# Tuning a minibinder against an Ochrophyta acid phosphatase

The binder in this story covers a patch of loops and helices on an acid phosphatase from Ochrophyta. The surface mixes aromatic rings, from two tyrosines and two tryptophans, with several acidic side chains and a lysine.

Target sequence: MSASAASGYLAPLPSNKPKLIAFDLDGTIWSPDMYMLWGGGSPFTPQSSVLLKDCSNKDVKLLGISGEILDELKGGVGGDSIVWEETKTAWVSCTDEPEWAQECMRLFKTPSGSDLKSKIDLEMIHKSNKQTHFNELKEVTGIGFEEMLFFDNERYNCDSVSKLGVKCVHCPEGMTLDIWNSGLRLFD

The starting design is a 68-residue minibinder with both helices and strands.

Starting sequence: MEFDYDDYMDFLLRYKVRMSPDGELEFLPDDSSDPNGEPVISDPEEYRYLSALFLYFKDPDRARELLR

Predicted starting complex, target first:
């Protein structure tokens, strides 16, 4: 049960909103990493809005409050998120299995009943140094690096991307409420 | 001993990683489309190096075990 859902926003809004918020997938939005689904993977079958089974009956589950965050950013249940209207959302991932990741993001549902894919404006899913992903995001959007917020469970990715000026949050347990709030505070 | 992040990036461009049922890492060519394809690293010393490199960035505690 969450009193924050009744009061609107998950965490206090920042003084200055980031213009782009990017999320890693494996270990940030869901678990496990795709490479750990040996002999399995596609097809995935929903067991609930937050739990999938791969073809070998292994679990893939949403982490933290990932769905709630995406609903807030893109007009979830009970809210018109006019405050986030100008904020773009992005996936930034180096997964070994991009097609499985695409399948999972279509099958997981947010609390509003939307799939995760419908909540994301931009997808940078390919193998490279993640600085490359962020250069692509800047090129496509015109948004400066210092106006971008990035969540990744891998510290080395955060260290690398932060050298561009992107504000990065290391989230070893994925998108918990505390992690979400700490990212927003980087924009106060 | 530390691994270079640029070497890890080069590794990611060359290989796809898969974990076997026994918990062993397997390396396939990055462009492999067959999830049941044959792993490509047969030299034990190369296998150990690549496993340590990958785990150093993904699971540092396990990488330290492999390097002992």
């Amino acid at each position: 049960m969450s009193a924050s859902a009744a009061s609107g926003y998950l965490a206090p809004l920042p003084s200055n909103k980031p213009k782009l918020i990017a999320f890693d997938l494996d270990g940030t939005i869901w678990s496990p990493d795709m490479y750990m689904l040996w002999g399995g993977g596609s097809p995935f079958t929903p067991q609930s809005s937050v739990l999938l089974k791969d073809c070998s009956n292994k679990d893939v589950k949403l982490l933290g409050i990932s769905g709630e965050i995406l609903d807030e950013l893109k007009g979830g249940v009970g809210g018109d998120s006019i405050v986030w209207e100008e904020t773009k959302t992005a996936w930034v991932s180096c997964t070994d299995e991009p097609e499985w990741a695409q399948e999972c993001m279509r099958l997981f549902k947010t609390p509003s009943g939307s799939d995760l894919k419908s909540k994301i404006d931009l997808e940078m899913i390919h193998k490279s140094n993640k600085q490359t992903h962020f250069n692509e995001l800047k090129e496509v959007t015109g948004i400066g690096f210092e106006e971008m917020l990035f969540f990744d469970n891998e510290r080395y990715n955060c260290d690398s991307v932060s050298k561009l000026g992107v504000k990065c949050v290391h989230c070893p347990e994925g998108m918990t409420l505390d992690i979400w709030n700490s990212g927003l505070r980087l924009f106060d | 001993m530390e691994f270079d992040y640029d070497d890890y990036m080069d590794f990611l461009l060359r290989y796809k990683v898969r974990m076997s049922p026994d918990g062993e890492l397997e390396f396939l060519p990055d462009d492999s489309s067959d999830p049941n394809g044959e792993p490509v690293i047969s030299d034990p010393e190369e296998y150990r190096y690549l496993s340590a490199l990958f785990l150093y960035f993904k699971d540092p505690d396990r990488a330290r075990e492999l390097l002992r």

Every structure and every effect on binding here is a computed prediction, presumably a reasonable guess, and none has been measured. Each round applies mutations chosen by a script to the best design so far, called the reference. Mutations carry forward only when they produce a new reference.

## Round 1: K16Y, F57M and K58Y

The binder's Lys16 rests against target Asp96 and forms a salt bridge with Glu97. Its Phe57 touches target Tyr156, and its Lys58 pairs with target Asp33 and Glu154.

Replacing all three is predicted to be severely damaging. No reliable bound arrangement emerges. Removing two positive charges from acidic partners is a plausible cause, though the mutations cannot be judged separately here.

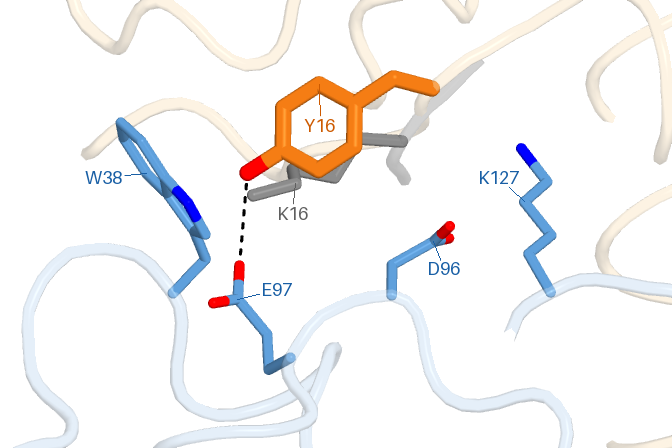
K16Y, with the old side chain in gray, the new one in orange, and target Trp38, Asp96, Glu97 and Lys127 in blue. Only one of the repeated predictions is pictured each time, with dashes for its possible hydrogen bonds; the text counts only contacts that most of the models share.

## Round 2: K58W

This time only the binder's Lys58 changes, on helix 2, where it bridges target Asp33 and Glu154.

Computed binding goes down sharply, and again the binder cannot be placed with confidence. A bulky, neutral tryptophan probably cannot stand in for a charge shared by two carboxylates.

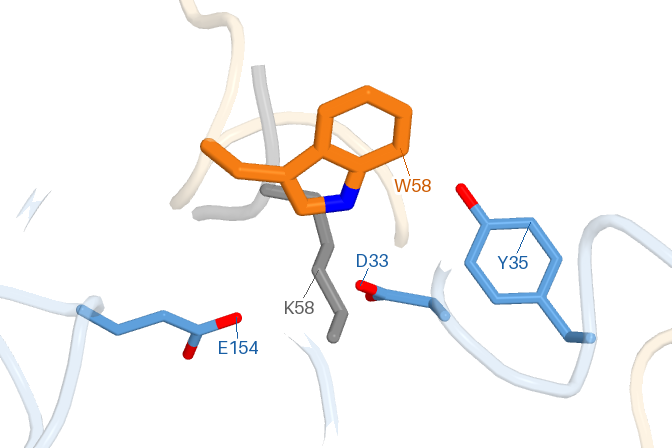
K58W beside target Asp33, Tyr35 and Glu154.

## Round 3: Y5S

Tyr5, on the binder's first helix, lies against target Tyr156 and Ser160 and hydrogen bonds to Asn157.

Serine is computed to be unfavorable. It still touches target Tyr156, now joined by binder Tyr8, but seems too short to reach the other two partners. Binder Pro21 also loses contact with target Trp38.

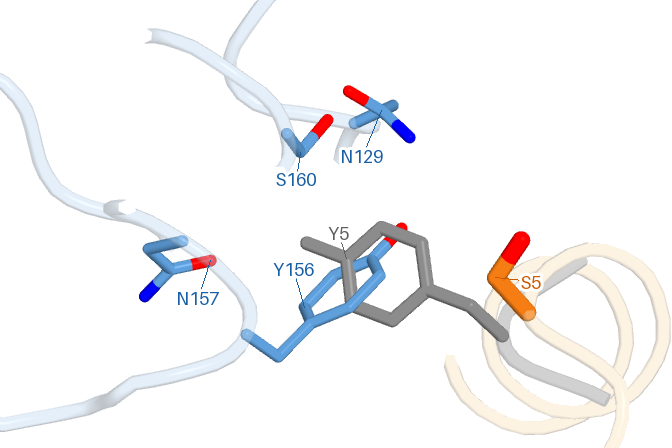
Y5S with target Asn129, Tyr156, Asn157 and Ser160.

## Round 4: K16R, E26D and Y56M

Binder Lys16 contacts target Asp96 and Glu97, binder Glu26 has no consistent partner, and binder Tyr56 leans on target Tyr156.

The combination is inferior by the score. Arg16 keeps the salt bridge but leaves target Asp96, Asp26 only grazes target Trp38, and Met56 makes no lasting contact. Binder Val17 also parts from target Tyr35. Thinner packing may explain the decline, but no single mutation can be blamed.

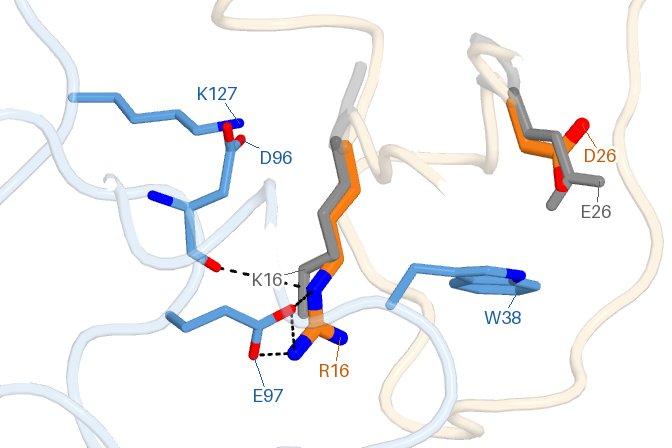
K16R and E26D with target Trp38, Asp96, Glu97 and Lys127.

## Round 5: Y15V

Tyr15, on the binder's first strand, uses its backbone to hydrogen bond to target Lys127.

Valine is predicted to be tolerated, with no real gain, so the reference stays. The backbone bond survives, which suggests that it does not need the ring. Elsewhere, binder Phe3 and Tyr8 gain contacts with target Tyr156, while polar links to target Asn157 and Lys127 disappear.

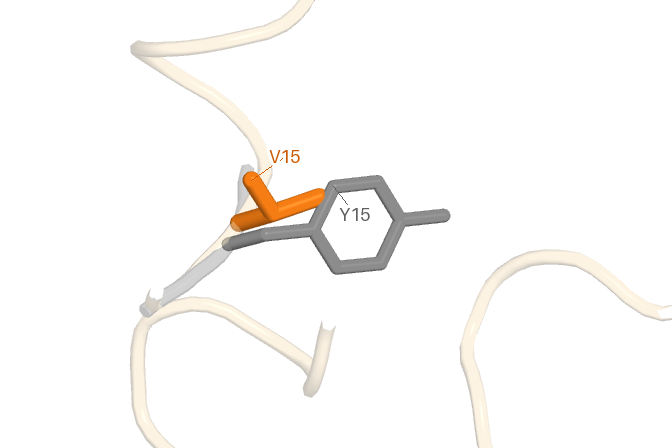
Y15V, with no target residue near enough to be drawn.

## Round 6: F54L

The binder's Phe54, on helix 2, sets its ring against target Tyr35.

With leucine, computed binding goes down. Leu54 hardly reaches that tyrosine, and binder Pro21 slips off target Trp38. Hydrophobicity alone is apparently not enough where a broad, flat ring fits.

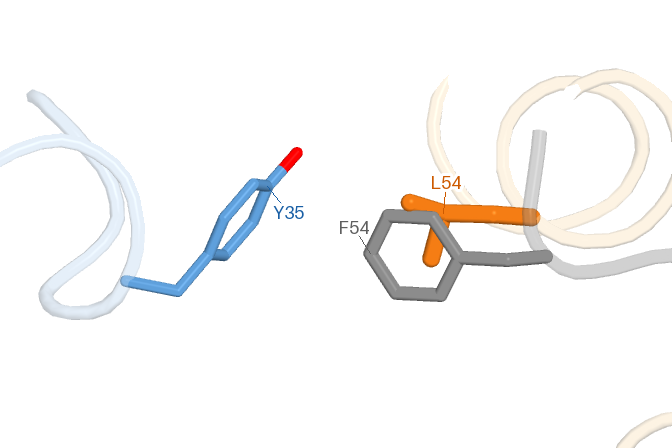
F54L next to target Tyr35.

## Round 7: E26Y, S33D and A63Y

These binder positions lie on strand 2, in a loop and on helix 3, respectively. None of the old residues touches the target consistently.

The trio is predicted to be advantageous and becomes the new reference. Tyr26 now rests on target Trp38, while the binder's Asp33 and Tyr63 find no regular partner. The new aromatic contact is the likeliest explanation, although it is not tested alone.

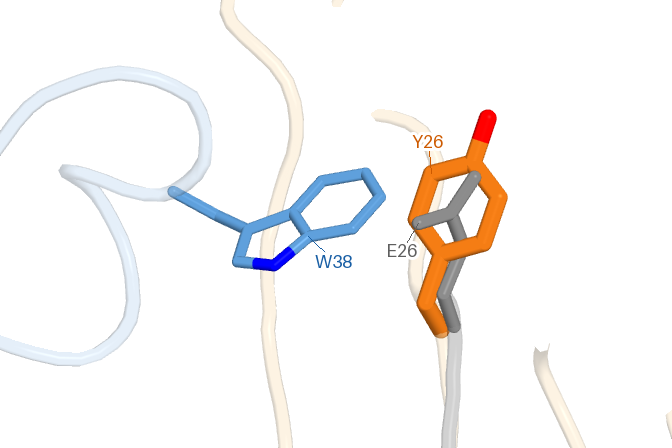
E26Y next to target Trp38.

## Round 8: K58Q

In the new reference, binder Lys58 pairs with target Asp33 and Glu154 and also lies against target Tyr35.

Glutamine is computed to be strongly unfavorable. It only brushes the two acids, and a new contact between binder Tyr5 and target Asn129 does not compensate. Since a slim polar residue fails as tryptophan does, lost charge looks a better explanation than bulk.

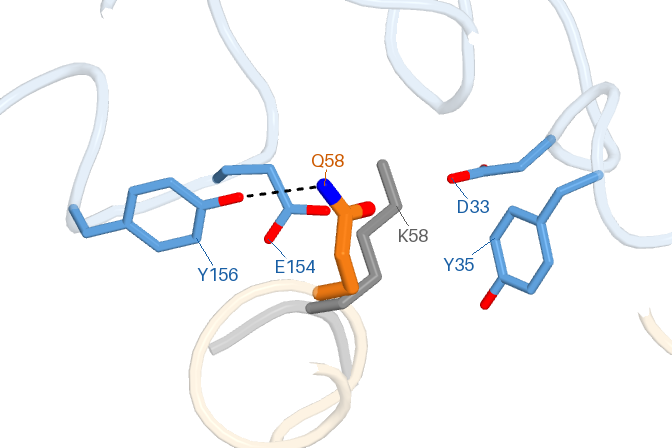
K58Q among target Asp33, Tyr35, Glu154 and Tyr156.

## Round 9: L12R

Leu12, on the binder's first helix, engages the target only through a hydrogen bond from its own backbone to Lys127.

Computed binding goes up, and L12R joins the reference. Arg12 keeps that bond, adds a salt bridge to target Asp96 and hydrogen bonds to the backbone of target Cys94. These gains presumably outweigh its closeness to the positive Lys127. Nearby contacts shift too: binder Tyr5 moves to target Asn129, and binder Met9 to target Lys127 and Ser128.

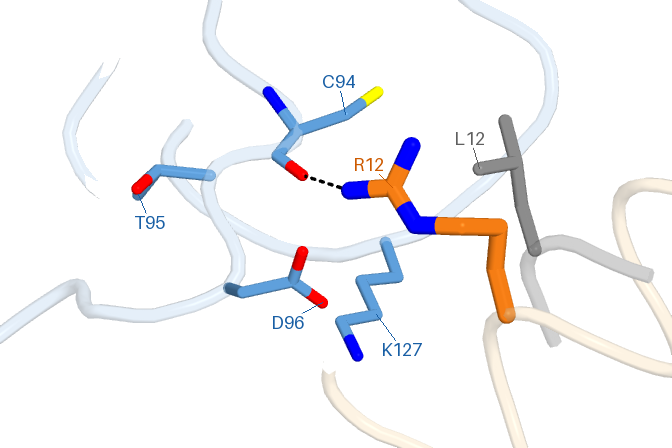
L12R with target Cys94, Thr95, Asp96 and Lys127.

## Round 10: R18Y

Arg18, on the binder's first strand, forms a salt bridge with target Glu97 and touches Trp100.

The tyrosine variant is inferior by the score. Tyr18 contacts target Trp38 and hydrogen bonds to Glu97, but a neutral hydroxyl is probably a poor substitute for a charge pair. Binder Arg12, Lys16 and Val17 also each lose a contact with the target loop bearing Cys94 and Asp96.

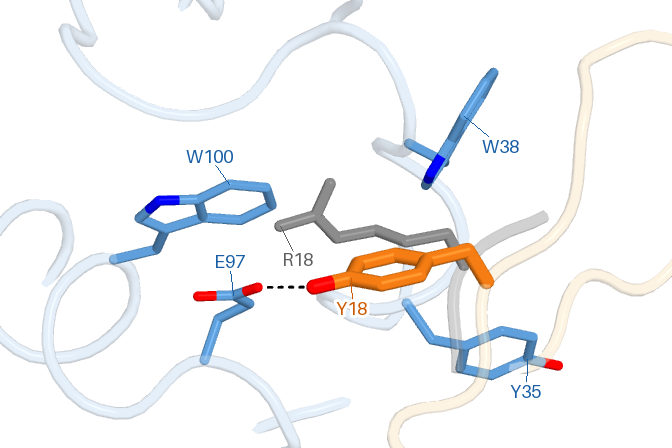
R18Y with target Tyr35, Trp38, Glu97 and Trp100.

## Round 11: M9E, K16Y and K58V

Binder Met9 touches target Lys127 and Ser128. The binder's Lys16 meets target Asp96 and Glu97, and its Lys58 meets target Asp33, Glu154 and Tyr35.

This set is predicted to be highly damaging. Glu9 turns to target Asn129 and Tyr156, Tyr16 lies on target Asp96 and Lys127, and Val58 just skims target Tyr35. The salt bridges of both lysines are gone. Given the earlier single mutations, losing Lys58 could account for much of the drop.

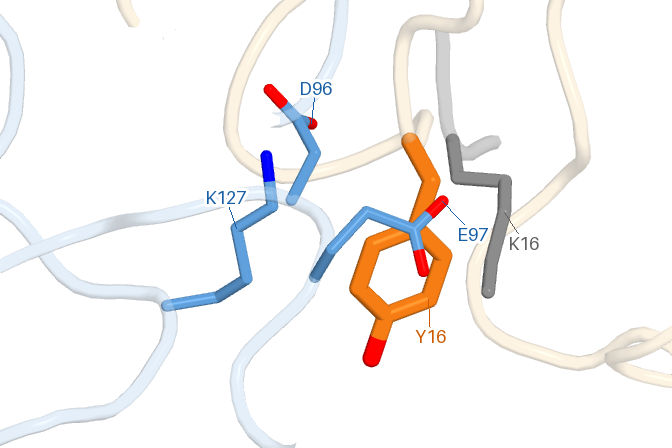
K16Y with target Asp96, Glu97 and Lys127.

## Round 12: R12K, M19L and S20T

Binder Arg12 links to target Cys94, Asp96 and Lys127. On the binder's first strand, Met19 shares a backbone hydrogen bond with target Tyr35 and nestles against it and Met36, while Ser20 touches target Trp38.

Together, the mutations are computed to be unfavorable. All three new residues keep those partners, and binder Tyr5 and Met9 return to some of their earlier contacts. The contacts do not explain the decline.

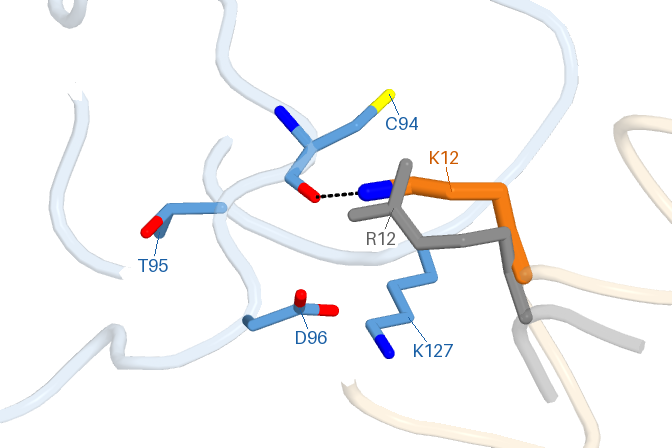
R12K with target Cys94, Thr95, Asp96 and Lys127.

## Round 13: R18L

Binder Arg18, the partner of target Glu97 and Trp100, now becomes leucine.

Computed binding goes down steeply. Leu18 touches target Trp38 and neither former partner. Arginine offers Glu97 a salt bridge, tyrosine a hydrogen bond and leucine neither, and the outcomes follow that order, which suggests the polar interaction matters.

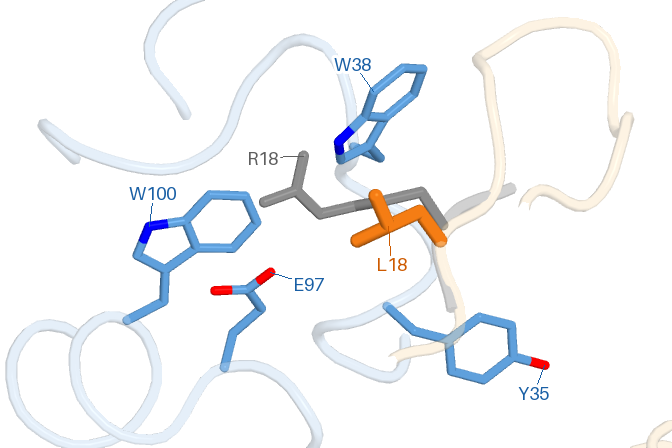
R18L with target Tyr35, Trp38, Glu97 and Trp100.

## Round 14: E2D, Y26F and P44R

Binder Tyr26 rests on target Trp38. The binder's Glu2, in a loop, and Pro44, on helix 2, have no stable contacts with the target.

The score is essentially unchanged, and the reference is kept. Phe26 preserves the tryptophan contact, while Asp2 and Arg44 stay unengaged. The ring at position 26 probably matters more than its hydroxyl.

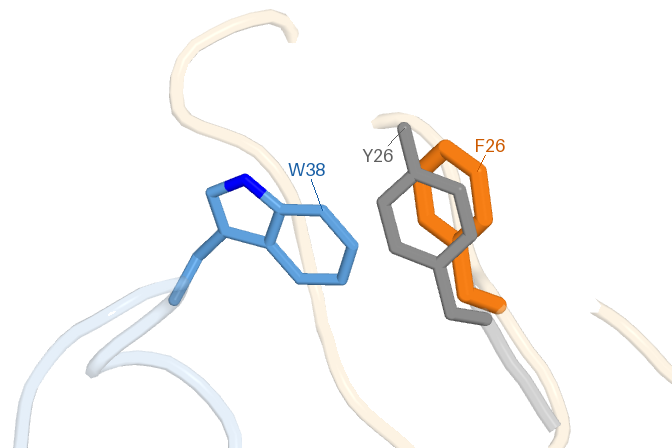
Y26F next to target Trp38.

## Round 15: F54L

The mutation from round 6 is applied to the current reference, where binder Phe54 still sits against target Tyr35.

The result is far inferior by the score. Leucine again makes only glancing contact, and this time binder Arg18 loses target Trp100 as well, amid shifts along the binder's first helix. The gains made elsewhere do not appear to relieve the need for this ring.

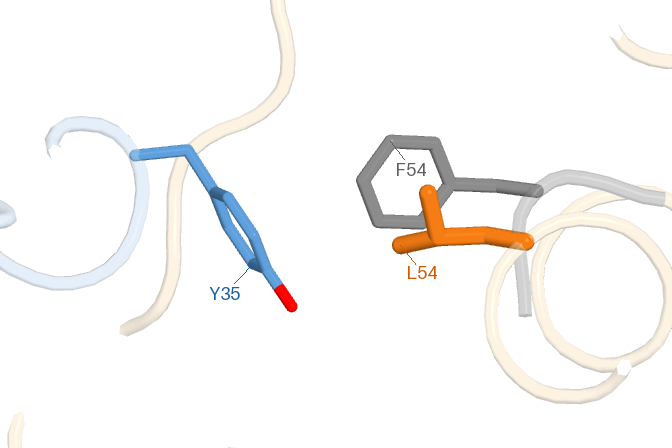
F54L beside target Tyr35.

## Round 16: P35I

Pro35, in a binder loop, makes only faint contact with target Gly39 and Gly40.

Isoleucine is computed to be favorable and enters the reference. Ile35 settles against target Trp38, and binder Arg18 gains a hydrogen bond to that tryptophan's backbone. The larger hydrophobic side chain, perhaps helped by a freer loop, seems to outweigh binder Asp33 drawing near the like-charged target Glu97.

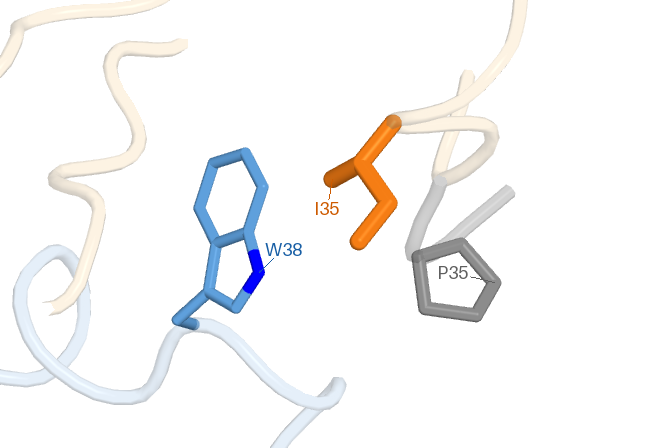
P35I beside target Trp38, with the old binder superimposed on the new pose.

## Round 17: I35P, E46L and F54H

Binder Ile35 touches target Trp38. On the binder's second helix, Glu46 has no regular partner and Phe54 meets target Tyr35.

The three mutations are predicted to be very damaging. Pro35 scarcely reaches the tryptophan, Leu46 stays unengaged, and binder Arg18 loses its hydrogen bond to target Trp38 and its contact with Trp100. His54 keeps touching target Tyr35 and even adds a hydrogen bond. Undoing round 16 probably contributes, and the more polar ring may too, but their shares cannot be separated.

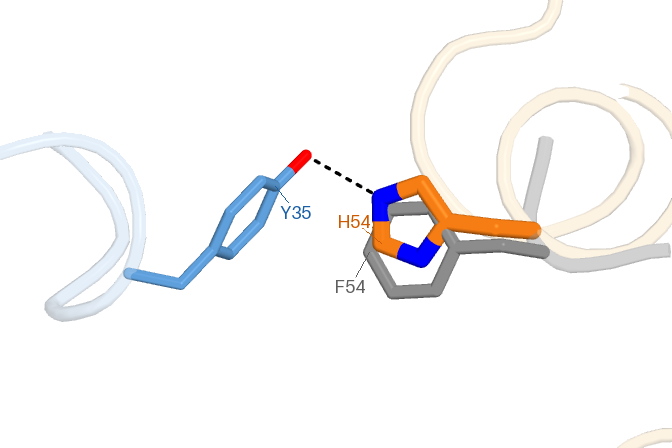
F54H beside target Tyr35.

## The final design

The best design is the reference from round 16, which carries L12R, E26Y, S33D, P35I and A63Y. It is far superior to the start by the score, and its interface is predicted with confidence.

Final sequence: MEFDYDDYMDFRLRYKVRMSPDGELYFLPDDSDDINGEPVISDPEEYRYLSALFLYFKDPDRYRELLR

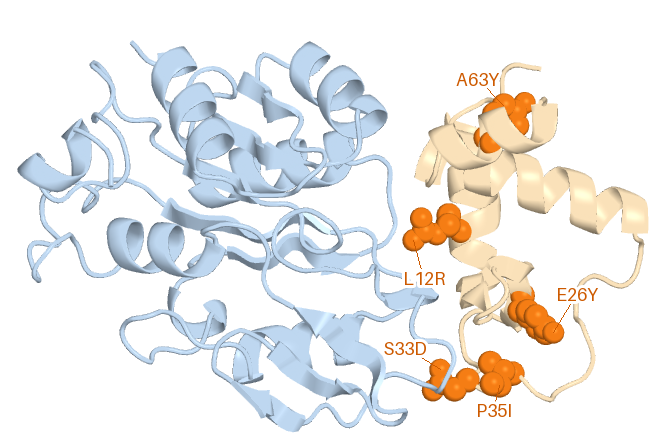
The final complex, with the target in pale blue, the binder in pale orange and the side chains that differ from the start as orange spheres.

## What this target wants from a binder

The predictions favor positive charges that reach the target's acids. Binder Lys58, between target Asp33 and Glu154, is the clearest case, along with Arg18 at target Glu97 and Arg12 at target Asp96. Binder Lys16 fits the pattern, though it is never mutated alone.

They also favor nonpolar packing on the target's aromatic rings: phenylalanine at binder position 54 for Tyr35, and isoleucine at 35 plus, probably, an aromatic residue at 26 for Trp38. At binder position 5, tyrosine is preferred to serine. Backbone hydrogen bonds from binder positions 12, 15, 17 and 19 run through the interface, and position 15 accepts valine in place of tyrosine.

The changes to avoid, by these predictions, are neutral residues at binder positions 58 and 18, leucine at 54 and a return to proline at 35. Even conservative swaps deserve a check, since a group of them can keep its contacts and still lower computed binding.